User: How does this 68-residue minibinder sit on its target, formyltetrahydrofolate deformylase from Gammaproteobacteria?

Starting design: ERIERIEVRGLTFDVVIEDDDEGNEYEITVYDVDNDNEEVFAINISLKLGLSIEQILSRVKKIIKVMA

Target: MQHEKNHFILKISCPATSGIVAAVASCLAGNGCYIGEMAQFDDEYSGTFFMRAVFRFNDGHDGDIQQLKTGFDVVAKDFAMQWELHDTRRPMRVLFVVRCAFC

Expert: The binder's fourth strand lies against target Y45, S46 and F50, and the following loop also meets Y45. Its helix covers the target's strands around F41 and F50, with binder R59 forming a salt bridge to target D43. All structures and outcomes here are computed predictions, plausible but unverified by measurement.

User: The start is our template, the best design so far. Binder I43 touches target S46 and F50, while L49 touches target Y45 and K62 target F41. How would I43V, L49A and K62L change engagement?

Expert: They weaken predicted engagement, so the template stays. All three keep their partners, but binder R59 loses target F41. The smaller side chains at 43 and 49 may pack less fully, though no substitution is isolated.

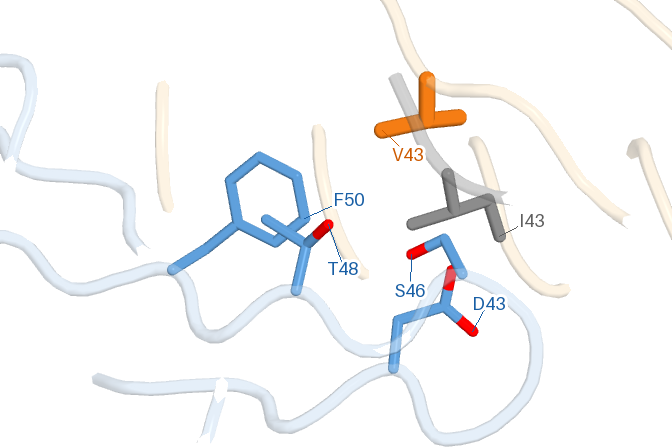
I43V is shown with the old side chain gray, the new one orange, and target D43, S46, T48 and F50 blue. The close-ups each come from a single predicted structure, whose polar contacts are dashed; some don't hold up in repeat predictions, and the text doesn't count them.

User: Binder L11, in the second strand, has no steady contact, and loop residue L49 rests on target Y45. True or false: L11Q with L49Y would favor binding.

Expert: True, as modelled, and both enter the template. Q11 makes no lasting contact, while Y49 still meets target Y45. Pairing two aromatic rings may improve packing, although Q11 could also contribute.

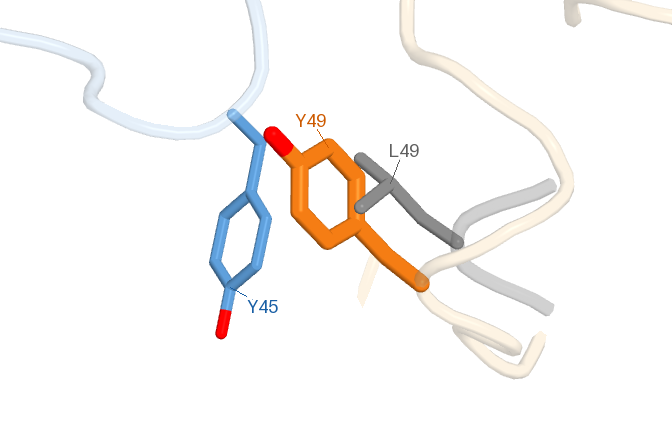
L49Y is shown beside target Y45.

User: Binder N44 grazes target Y45 and S46, and binder K48 has no regular partner. Is binding better after N44A and K48S, or not?

Expert: It is predicted to be worse, so both are dropped. A44 grazes the same residues and S48 remains unengaged, leaving the loss unexplained.

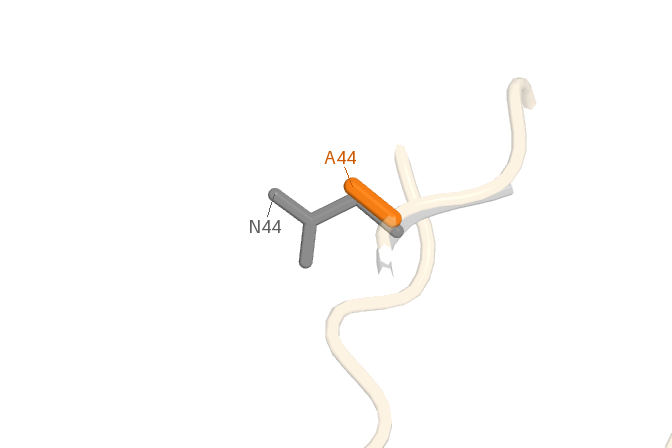
N44A is shown with no target residue close enough to draw.

User: Helix residue R59 lies against target F41 and Y45 and pairs with D43. Is the R59Q variant an improvement over the template?

Expert: No, it is predicted to be on par, and the template stays. The binder sits differently, with Q59 against target Y34 and I35 and hydrogen-bonded to the I35 backbone. That shift obscures what the salt bridge itself is worth.

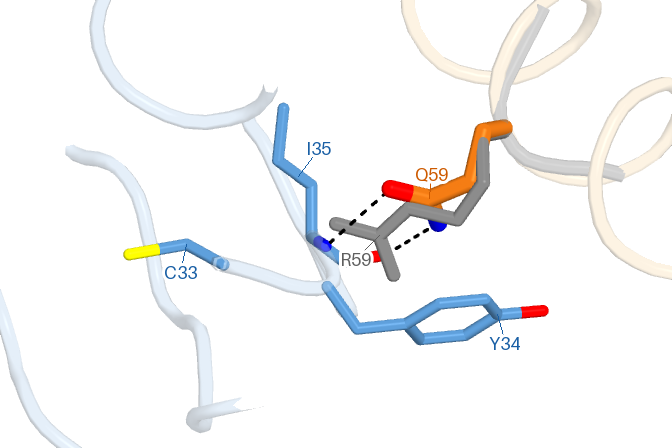
R59Q is shown near target C33, Y34 and I35, with the binders superimposed.

User: Binder K62 touches target F41, K65 brushes target R52, and M67 meets target F50 and makes a backbone hydrogen bond to K11. True or false: K62V, K65Q and M67E would boost affinity.

Expert: False; predicted affinity falls sharply, and none is kept. V62 retains its partner, while Q65 has none. E67 keeps both contacts and adds a hydrogen bond to the target's M51 backbone. Placing a charge against hydrophobic target F50 may be costly, but the other substitutions could share the blame.

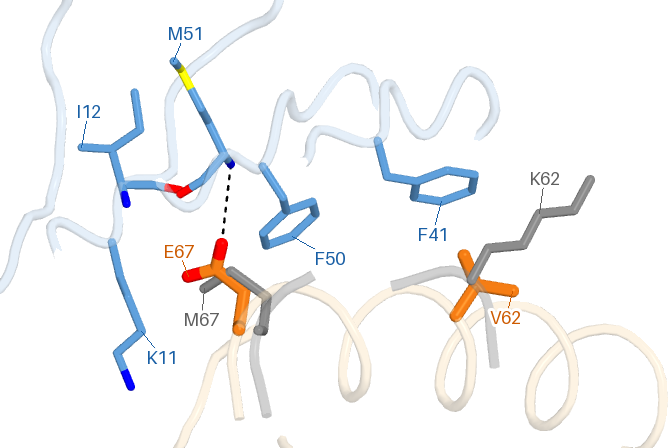
M67E and K62V are shown with target K11, I12, F41, F50 and M51.

User: Binder Y49 rests on target Y45, and terminal A68 just reaches target K11. How would Y49F with A68F change engagement?

Expert: The pair greatly weakens modelled engagement and is discarded. F49 stays on target Y45, and F68 skims target K11 and R52. Binder V66 gains target A39 and F41, and M67 packs against target K11, but I63 loses target D43. Either the missing hydroxyl or the added terminal bulk could be responsible.

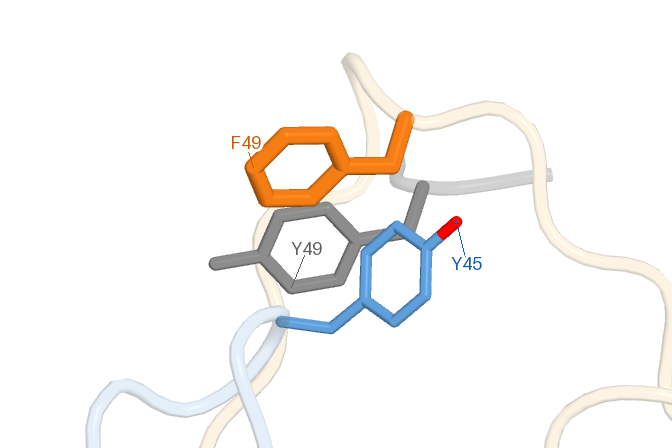
Y49F is shown beside target Y45.

User: Binder R9 has no steady partner, N44 grazes target Y45 and S46, and R59 contacts target F41, D43 and Y45. True or false: R9D, N44P and R59Q would favor binding.

Expert: True in the prediction, and all three join the template. D9 remains unengaged and P44 keeps the light contacts. Q59 stays against target Y45 and hydrogen-bonds to D43, replacing the salt bridge. Since R59Q alone is level, the gain probably involves D9 or P44, perhaps through proline restricting the backbone.

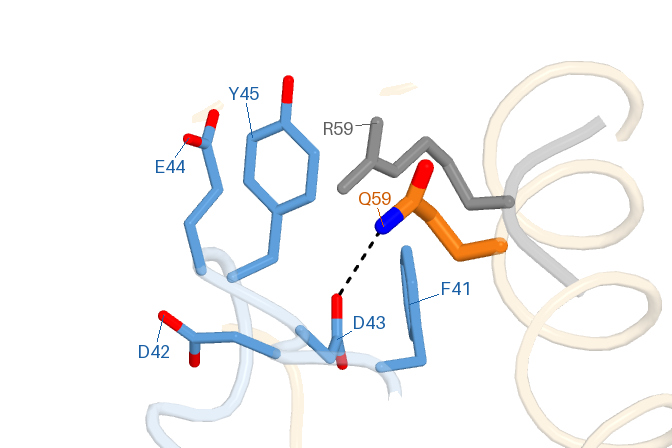
R59Q is shown with target F41 through Y45.

User: Binder E18, in the second strand, makes no lasting contact. Is binding better after E18A, or not?

Expert: Not better; predicted binding is about unchanged, and E18 stays. A18 also lacks a partner, suggesting this charge matters little.

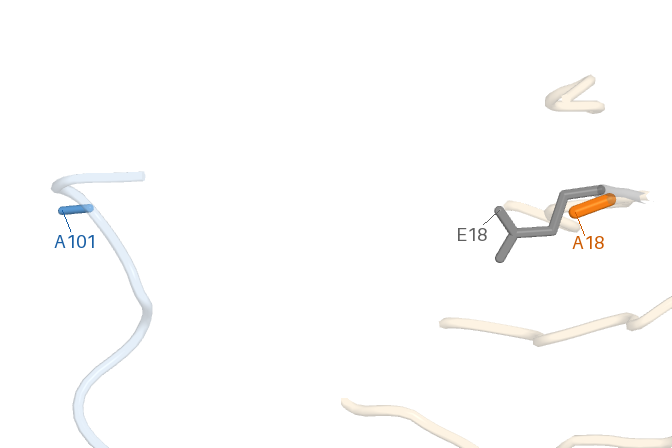
E18A is shown near target A101.

User: Binder F41 lies on target F50, and Q59 meets target D43 and Y45. Is F41H with Q59D an improvement?

Expert: No, it is a large predicted setback, so the template holds. The binder cannot be placed reliably. Aspartate may repel target D43, and histidine may cover the hydrophobic F50 ring poorly.

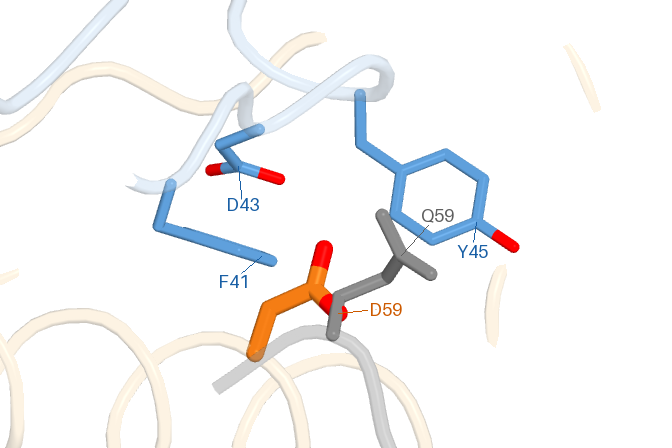
Q59D is shown with target F41, D43 and Y45.

User: Binder Y49 and L51 both press against target Y45. True or false: Y49L with L51F would boost affinity.

Expert: False; expected affinity drops steeply, and neither is retained. No dependable pose emerges. The starting design accommodates L49, which makes F51 the likelier cause.

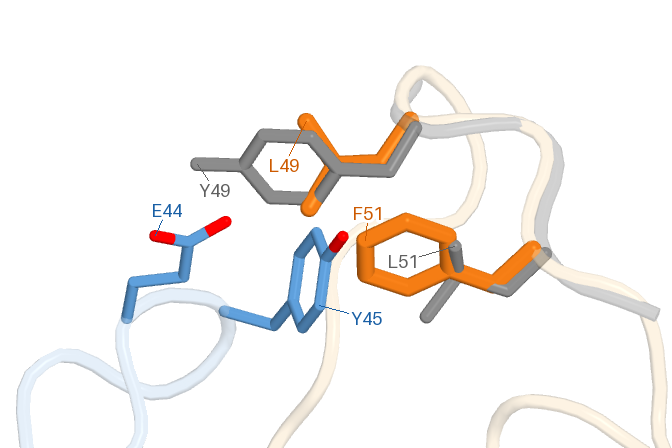
Y49L and L51F are overlaid on the template's pose beside target E44 and Y45.

User: Binder E38, in the fourth strand, currently has no steady contact. How would E38R change engagement?

Expert: It strengthens predicted engagement and enters the template. R38 has no steady partner either, so direct contacts do not explain the gain. In the starting design E38 lies near target E84, so the reversed charge may suit its surroundings better.

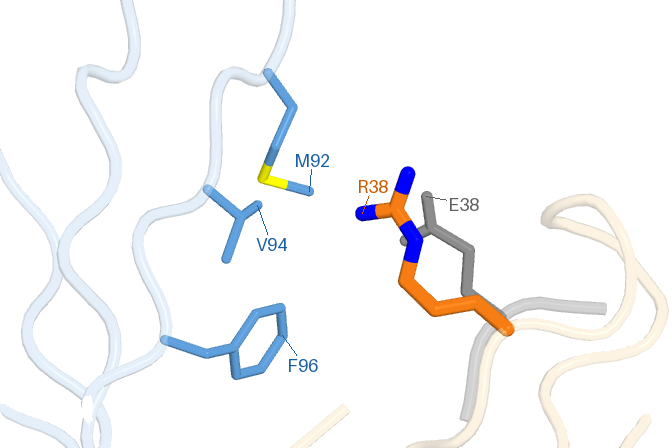
E38R is shown near target M92, V94 and F96.

User: Binder I53, in the helix, has no regular target partner. True or false: I53V would favor binding.

Expert: False; modelled binding is essentially unaffected, and I53 stays. V53 is likewise unengaged, so the lost methyl group seems unimportant.

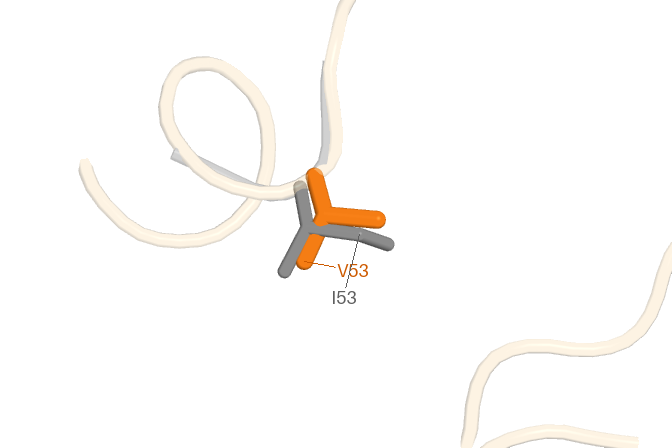
I53V is shown with no target residue close enough to draw.

User: Binder V66 touches target Q40, F50 and M51, and M67 touches target I12 and F50. They make backbone hydrogen bonds to target R52 and K11, respectively. Is binding better after V66F and M67F, or not?

Expert: Not better; it is predicted to be similar, so the template stands. F66 adds packing against target A39, F41 and R52 but loses its hydrogen bond, while F67 adds packing against target K11. Binder E39 gains a salt bridge and backbone hydrogen bond to target R99, I43 reaches target T48, and K62 loses target F41. The rings appear to fit, with gains and losses perhaps cancelling.

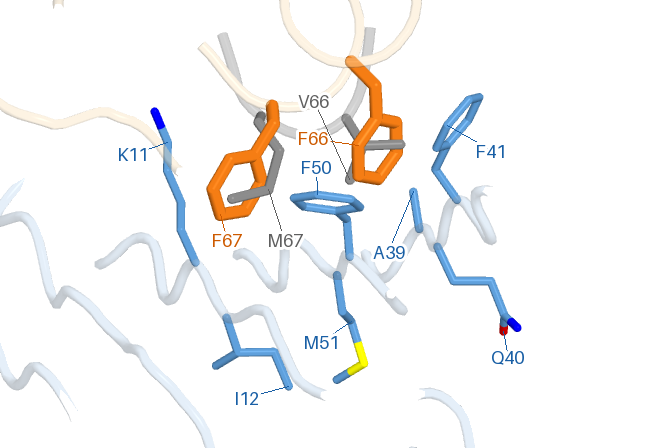
V66F and M67F are shown with target K11, I12, A39, Q40, F41, F50 and M51.

User: Binder K65 now makes a backbone hydrogen bond to target R52. Is K65R an improvement?

Expert: No, predicted binding is on par, and K65 stays. R65 preserves both the bond and the positive charge, which probably explains the tie.

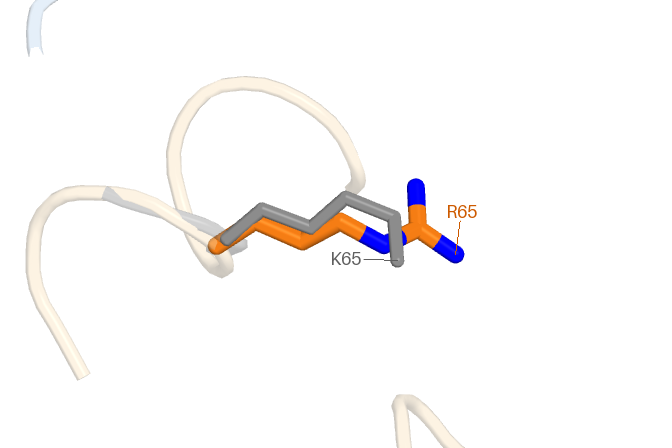
K65R is shown on its own.

User: Binder S46 brushes target Y45, and A68 brushes target K11. True or false: S46T with A68S would boost affinity.

Expert: False; computed affinity goes down, and both are dropped. The light contacts persist, and S68 also skims target R52, offering no clear explanation.

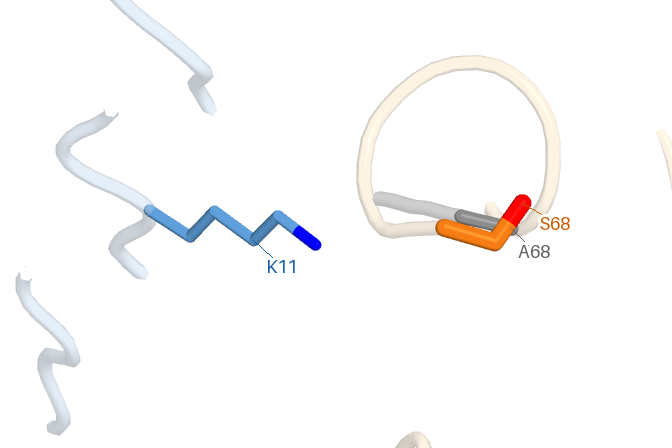
A68S is shown beside target K11.

User: Binder L51 sits against target Y45. How would L51F alone change engagement?

Expert: It severely weakens predicted engagement, so L51 stays. Again the pose is uncertain. F51 is thus enough to cause a large loss, perhaps because its rigid ring cannot fit where leucine does.

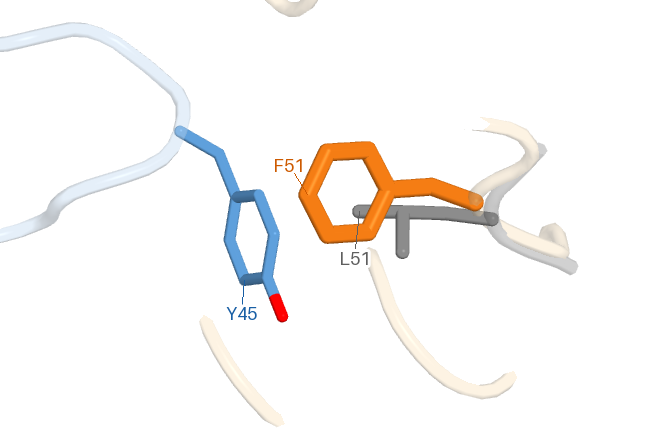
L51F is overlaid on the template's pose beside target Y45.

User: Binder Y49 and L51 share target Y45 as their partner. True or false: Y49W with L51Y would favor binding.

Expert: False; the pair is predicted to disfavor binding strongly and is not kept. The binder relocates. W49 lies against target N31, G32 and H61, with backbone-mediated hydrogen bonds to G30, N58 and H61. Y51 touches target G32 and N58 and hydrogen-bonds to the A29 and C33 backbones. The larger rings may crowd the original site, consistent with L51F.

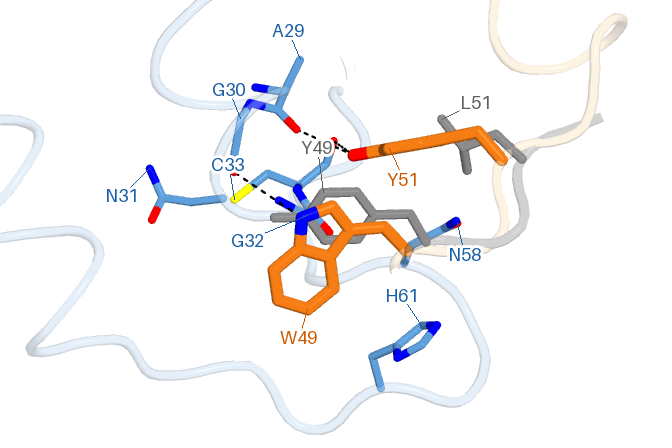
Y49W and L51Y are shown near target A29 through C33, N58 and H61, with the binders superimposed.

User: Which design is best overall?

Expert: The one carrying R9D, L11Q, E38R, N44P, L49Y and R59Q. It is predicted to bind far better than the start, with a confidently modelled interface.

Its sequence: ERIERIEVDGQTFDVVIEDDDEGNEYEITVYDVDNDNREVFAIPISLKYGLSIEQILSQVKKIIKVMA

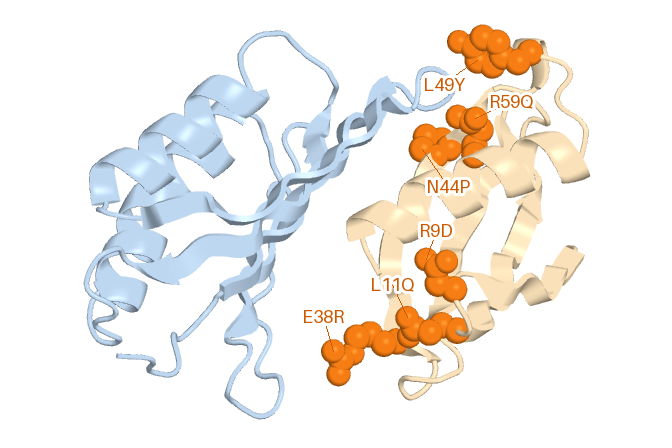
The whole complex shows the target pale blue and the binder pale orange, with side chains that differ from the start as orange spheres.

User: What does this target want from a binder?

Expert: The predictions favor hydrophobic cover over target F50, supplied by binder F41, I43, I63, V66 and M67, with backbone hydrogen bonds from the helix end to target K11 and R52. Around target Y45, they favor binder I45, tyrosine at 49 and especially leucine at 51. Binder position 59 suits a hydrogen-bond donor for target D43, glutamine or arginine, and position 38 does better with arginine than glutamate.

Avoid aromatic rings at binder 51. Acidic residues at 59 or 67, histidine at 41 and replacements for A68 are also suspect, though each appears only alongside other substitutions. Enlarging both 66 and 67 to phenylalanine adds contacts without improving predicted binding.